The target was the UPF0102 protein PTH_1707 from Pelotomaculum thermopropionicum.

Target sequence: MADARKLLGRMGEEAAARYLEKKGCRILSRNHCCRLGELDLVVSDGDVLVFVEVRARTGEEYGLAQESITGRKKSRLRLLAWQYLKEKGKTGSMCRFDVIAVLFDREGRVKRLEHFENAF

Starting nanobody binder, numbered sequentially along the chain: EVQLVESGGGVVQPGGSLRLSCAASGFTLSSYDMYWYRQAAGIERELIASITSDGSTEYVDSVKGRFTISRDNSENTMYLQMNSLRAEDTGLYYCATIMWRPGRLLEVWGQGTLVTVSS

The two are predicted to dock like this:
Amino acid sequence: MADARKLLGRMGEEAAARYLEKKGCRILSRNHCCRLGELDLVVSDGDVLVFVEVRARTGEEYGLAQESITGRKKSRLRLLAWQYLKEKGKTGSMCRFDVIAVLFDREGRVKRLEHFENAF
Amino acid sequence: EVQLVESGGGVVQPGGSLRLSCAASGFTLSSYDMYWYRQAAGIERELIASITSDGSTEYVDSVKGRFTISRDNSENTMYLQMNSLRAEDTGLYYCATIMWRPGRLLEVWGQGTLVTVSS
């Protein structure tokens, strides 16, 4: 049960990474962990650093576009992003936060992927 | 114009208590996650407590059960109640937040308030 959720998360992250690479982004980090939590993906889109939260689901094709992130989660992601920027010496960089939602079928194939730029 | 100011530091005996304050100006404190950090001599600042905009709190293990973070929205002020103080709690205490500005993140810090626990 727990392993299936972990696998789904890894599948979503891989699908998101491949999608972003095809759009011309460079993957800078996957699952950047620190004391405060984890950033799913950090990519560069030209000179802009993009912090990407990935959400993976199975089942119904509907509902992907309507998901929101709580204020608590947004604040956590901003703190993690700031720590990343400090570690990399990039505190003056332009950045944004994106959400990628991935819907998988039962066979693990991507049914739908939605990319919400500047999600927050 | 955005500012955080800590106060309430001082000298206290082991086992004693202090209450630190962090007054915010130029923004509404309750709209942001707020953080307390401390810095002992020769060590980098460490996050010790946080309170989210919706009021949830988190603590590092070394202060759990002894420190309580809270806020008073009418005073636009966050607090850190420190009980059962130990020598290792000595250090400079800072409040902080991370603000979003168009296209950039900005870190806001107070100046720090010194806590000395000595026997």
């Amino acid at each position: 049960m727990a392993d299936a959720r972990k696998l789904l998360g890894r599948m979503g992250e891989e699908a998101a990474a491949r999608y972003l690479e095809k759009k011309g982004c460079r993957i800078l980090s996957r699952n950047h962990c620190c004391r405060l939590g984890e950033l799913d993906l950090v990519v560069s889109d030209g000179d802009v650093l993009v912090f990407v939260e990935v959400r993976a689901r199975t089942g119904e094709e509907y509902g992907l576009a309507q998901e929101s992130i709580t204020g608590r989660k947004k604040s956590r992601l901003r703190l993690l992003a700031w720590q990343y920027l400090k570690e990399k010496g990039k505190t003056g960089s332009m950045c944004r936060f994106d959400v990628i939602a991935v819907l998988f079928d039962r066979e693990g194939r991507v049914k739908r992927l939605e990319h919400f730029e500047n999600a927050f | 114009e955005v500012q955080l100011v800590e106060s309430g530091g001082g000298v206290v005996q082991p086992g004693g208590s202090l209450r630190l304050s962090c007054a915010a100006s130029g923004f509404t404190l309750s709209s942001y996650d707020m953080y307390w950090y401390r810095q002992a001599a020769g060590i980098e600042r460490e996050l010790i407590a946080s309170i989210t905009s919706d009021g949830s709190t988190e603590y590092v293990d070394s202060v759990k059960g002894r420190f309580t973070i809270s806020r008073d929205n009418s005073e636009n002020t966050m607090y850190l109640q420190m009980n059962s103080l130990r020598a290792e709690d000595t250090g400079l205490y800072y409040c902080a937040t991370i603000m979003w500005r168009p296209g950039r993140l900005l870190e806001v810090w107070g100046q720090g308030t010194l806590v000395t626990v000595s026997s």

All structures and outcomes were computed predictions, with nothing measured in the laboratory.

## Trial 1: L105→M

L105, in the binder's CDR3 loop, lay against target R78, A81, W82, C95 and F97. Versus the parent (the best design so far), L105→M was predicted to bind about equally well and was not kept. Methionine retained those contacts and also reached target L85, apparently filling the site much as leucine did.

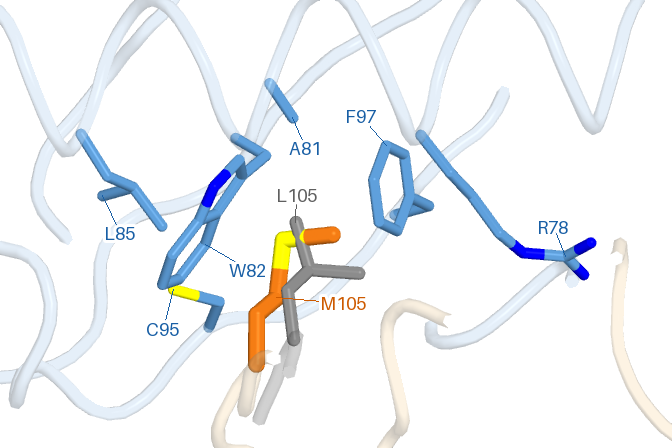
Binder L105→M, with the old side chain gray, the new one orange and target R78, A81, W82, L85, C95 and F97 blue. These views use one predicted model apiece and draw its polar contacts as dashes; the description keeps to bonds found in a majority of the models.

## Trial 2: E58→D

Binder E58, in CDR2, formed salt bridges with target R72 and R76. Predicted affinity with E58→D showed no real departure from the parent, which stayed in place. The shorter aspartate lost both bridges and only grazed R72, suggesting that these charge pairs added little.

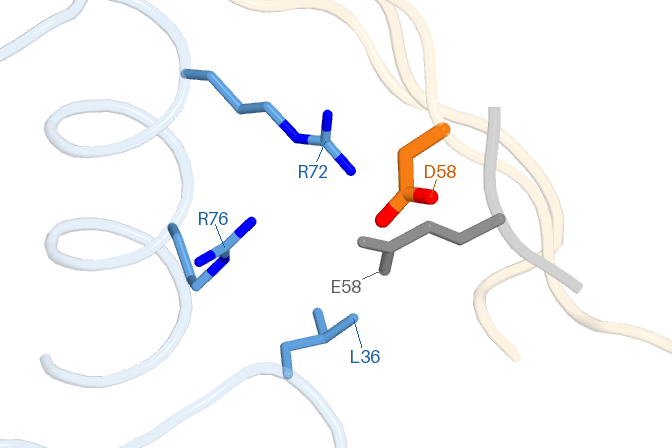
Binder E58→D near target L36, R72 and R76.

## Trial 3: G103→I

Binder G103, in CDR3, shared a backbone-to-backbone hydrogen bond with target C95. With G103→I, the binder was expected to bind less tightly, so glycine stayed. The variant could not be placed reliably on the target. Isoleucine branches next to the backbone and may have hindered the loop shape needed for that bond.

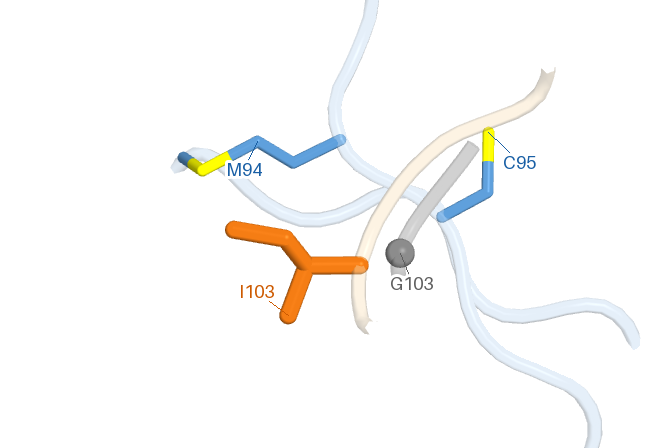
Binder G103→I beside target M94 and C95.

## Trial 4: R104→T

In CDR3, binder R104 hydrogen-bonded to the backbone of target G92 and rested on target M94. The predicted binding outcome for R104→T was a loss, and arginine was retained. No dependable binding arrangement emerged. Threonine was probably too short to replace both contacts.

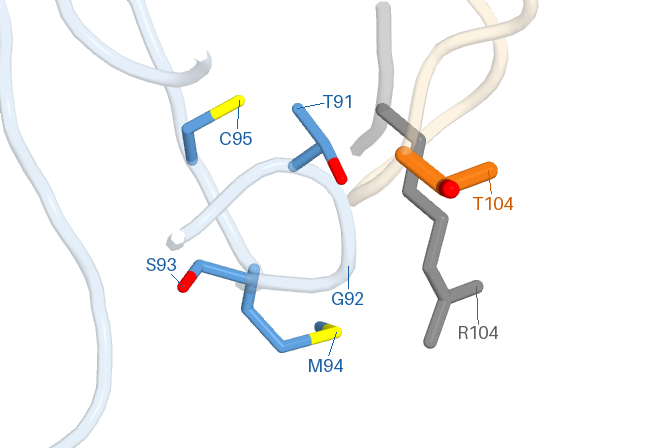
Binder R104→T alongside target T91 through C95.

## Trial 5: E107→M

Binder E107, in CDR3, lay against target W82 and hydrogen-bonded to it. E107→M was predicted to bind far better than the parent and was carried forward. Methionine kept the packing without the hydrogen bond, while binder I98 lost its contact with target W82. The broad indole ring probably suited a nonpolar neighbor better than a carboxylate, which is costly to withdraw from water.

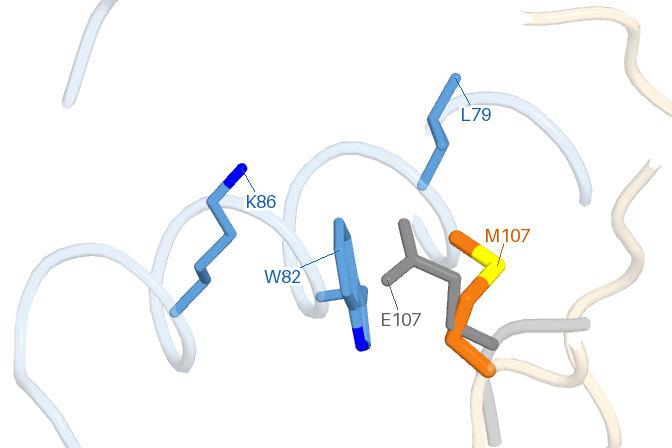
Binder E107→M with target L79, W82 and K86.

## Trial 6: I98→A

In the new parent, CDR3 residue I98 touched target L79. With I98→A, modelled affinity declined sharply, and the substitution was discarded. Alanine made no stable target contact. Binder D33 also lost its hydrogen bond to target S75, and binder L105 its packing against target C95 and F97. Bulk at position 98 thus seemed to support the surrounding interface.

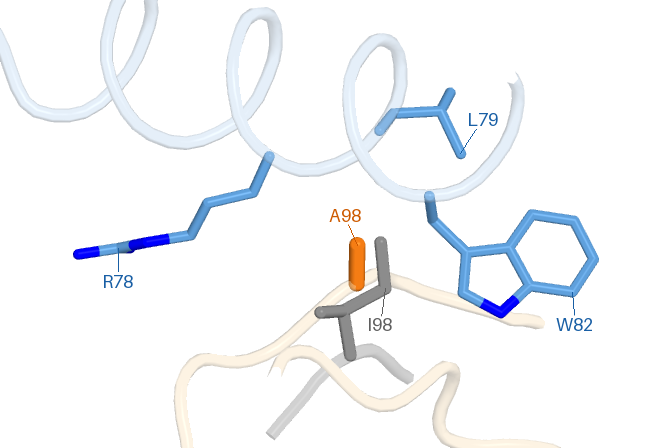
Binder I98→A facing target R78, L79 and W82.

## Trial 7: T57→D

Binder T57, in CDR2, only brushed target R72. With T57→D, the binder was expected to bind about as tightly, leaving the parent unchanged. Aspartate found no lasting target contact and was probably too peripheral to exploit the arginine's charge.

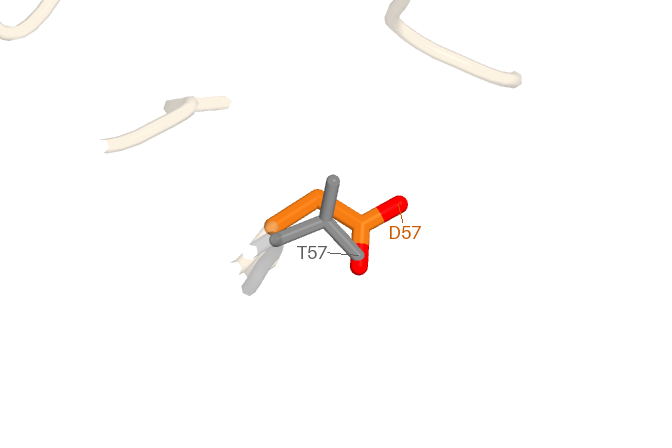
Binder T57→D, with no target residue close enough to draw.

## Trial 8: L105→W

Binder L105 now sat among target A81, W82, L85, C95 and F97. The computed binding outcome for L105→W was a large loss, so leucine remained. The variant had no reliable placement. A site that accepted leucine or flexible methionine probably lacked room for a rigid double ring.

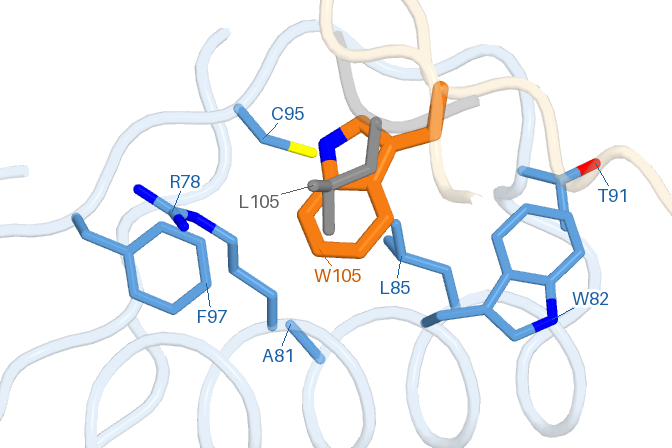
Binder L105→W among target R78, A81, W82, L85, C95 and F97.

## Trial 9: G103→M

G103→M added an unbranched side chain where the binder's glycine bonded to the backbone of target C95. The variant was predicted to bind about as well as the parent and was not adopted. Methionine preserved the bond and added packing against target M94. Glycine was evidently not essential, so isoleucine's difficulty may have been one of shape.

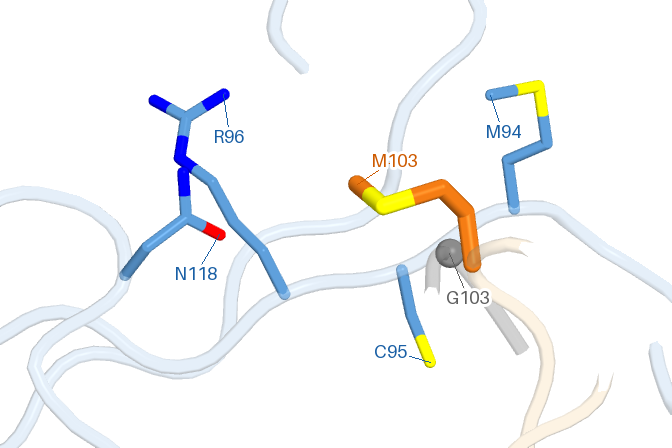
Binder G103→M near target M94, C95, R96 and N118.

## Trial 10: I98→L

I98→L shifted the branch point of the binder side chain that touched target L79. Predicted affinity improved, and L98 joined M107 in the parent. Leucine met target R78 and W82 in place of L79, while target S75 lost packing from binder D33 and a hydrogen bond from binder Y35. Since the two isomers are equal in size, the gain probably came from a better-fitting shape against the target helix.

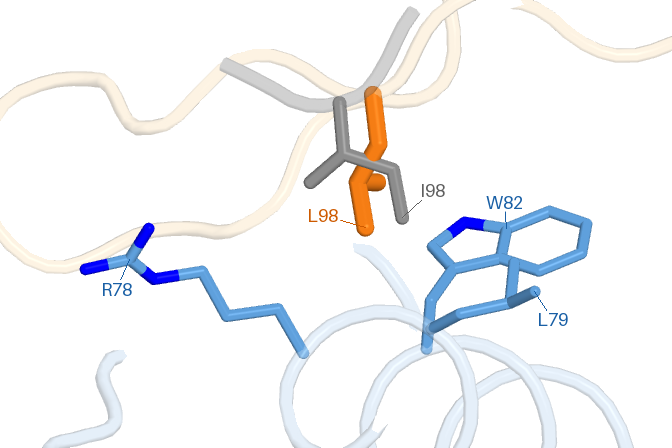
Binder I98→L facing target R78, L79 and W82.

## Trial 11: L29→I

Binder L29, in CDR1, had no persistent contact with the target. With L29→I, binding was expected to be about as tight, and the parent was retained. Isoleucine likewise made no stable contact, consistent with a position outside the interface. Binder L98 picked up packing against target L79 without evident benefit.

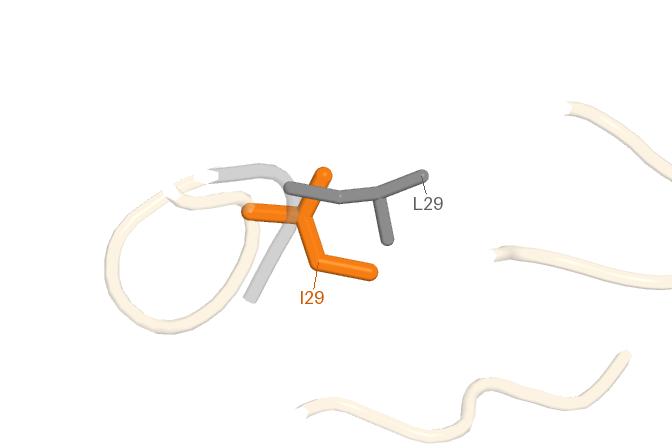
Binder L29→I, with no target residue near enough to show.

## Trial 12: G103→Y

G103→Y placed an aromatic ring on the binder residue whose backbone paired with target C95. The predicted binding outcome was essentially neutral, so glycine stayed. Like methionine, tyrosine kept the backbone bond and lay against target M94. Size alone therefore did not seem to be the constraint here.

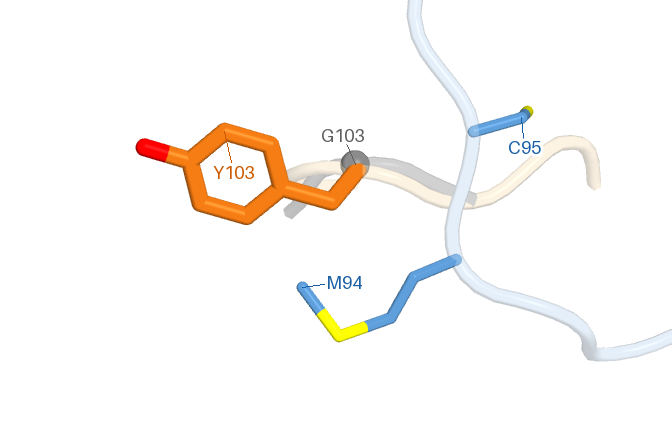
Binder G103→Y beside target M94 and C95.

## Trial 13: D33→R

Binder D33, in CDR1, hydrogen-bonded to target S75. Versus the parent, D33→R was predicted to bind far worse and was rejected. The resulting complex was too uncertain to assign contacts. Replacing a short hydrogen-bond acceptor with a long, positive side chain probably broke the bond and may have introduced repulsion from target R72.

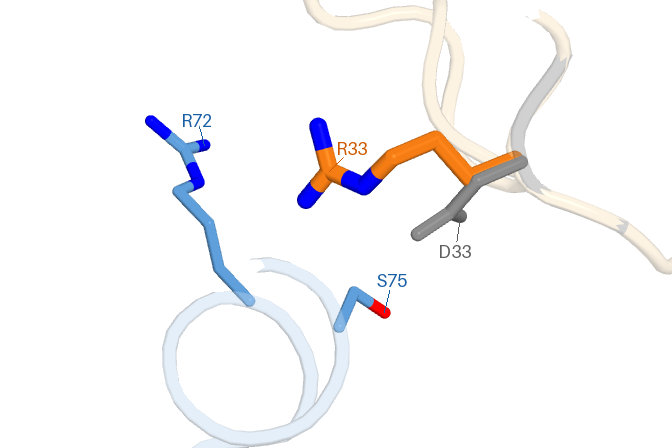
Binder D33→R, laid onto the parent's pose, with target R72 and S75.

## Trial 14: G103→L

Binder G103 still made its backbone bond to target C95. With G103→L, predicted affinity declined, and the parent stood. Leucine kept the bond and touched target M94, but binder L105 lost contact with target R78. Both branched aliphatic residues had now fared poorly where methionine and tyrosine were tolerated, perhaps because their shapes disturbed the seating of the loop.

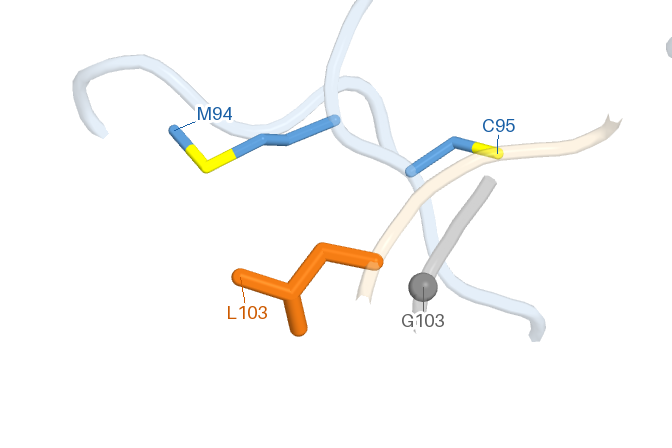
Binder G103→L beside target M94 and C95.

## Trial 15: L98→W

Binder L98 rested against target R78 and W82. With L98→W, the binder was expected to bind far less tightly, so leucine was kept. No trustworthy arrangement was found, plausibly because tryptophan crowded the helix. Together with the alanine result, this suggested a space suited to a medium-sized side chain.

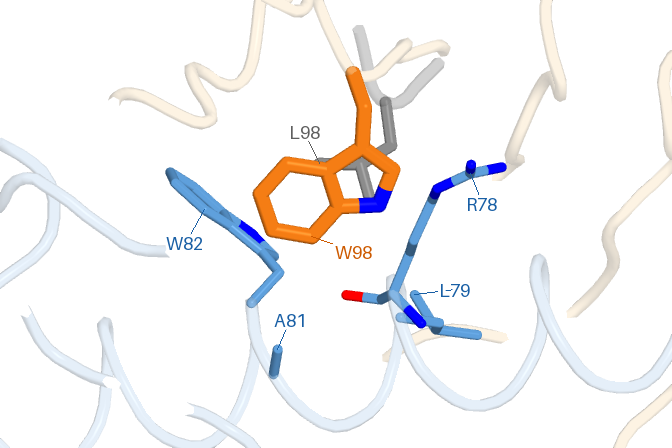
Binder L98→W facing target R78, L79, A81 and W82.

## Trial 16: P102→S

Binder P102, in CDR3, made only glancing contact with target M94. The predicted binding outcome for P102→S was a gain over the parent, and the substitution was kept. Serine touched M94 just as lightly. Binder L98 gained packing against target L79, whereas binder L47 lost contact with target L36, and binder L105 with target A81 and C95. These contacts did not explain the gain, although removing proline's backbone constraint may have let the loop settle more favorably.

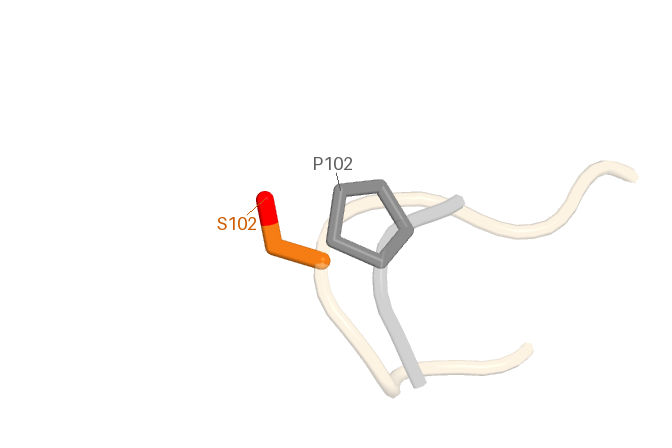
Binder P102→S, with no target residue close enough to draw.

## The resulting design

The best design combined E107→M + I98→L + P102→S. It had a confidently modelled interface and was predicted to bind far better than the starting nanobody.

Final sequence: EVQLVESGGGVVQPGGSLRLSCAASGFTLSSYDMYWYRQAAGIERELIASITSDGSTEYVDSVKGRFTISRDNSENTMYLQMNSLRAEDTGLYYCATLMWRSGRLLMVWGQGTLVTVSS

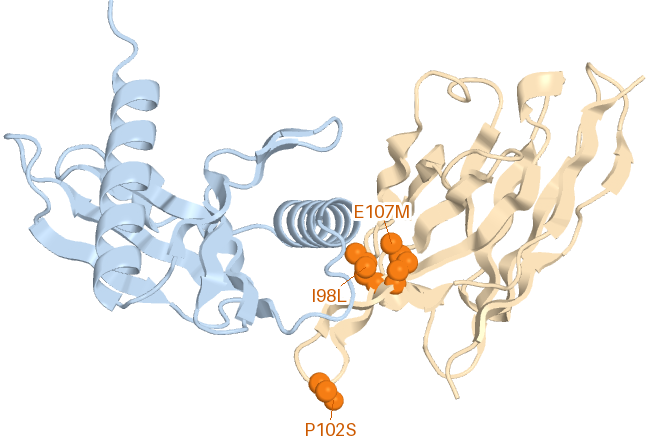
The final complex, with the target pale blue, the binder pale orange and the substituted side chains as orange spheres.

The predictions favored a binder whose CDR3 laid nonpolar side chains against the target helix bearing R78, L79 and W82. Binder position 98 did best with leucine, and position 105 accepted leucine or methionine. At 107, methionine was much preferred to glutamate beside target W82. In the final design, binder framework residue W109 also met that ring, binder Y35 touched target L79, and binder W100 covered target C95 and F97, although these three were never varied.

The favored polar contacts ran from binder D33 to target S75, from binder R104 to the backbone of target G92, and between the backbones of binder 103 and target C95. Glycine, methionine or tyrosine served at binder position 103, and serine was preferred to proline at 102, while the substitutions at 29, 57 and 58 mattered little. The predictions argued against alanine at binder position 98, tryptophan at 98 or 105, isoleucine or leucine at 103, threonine at 104 and arginine at 33.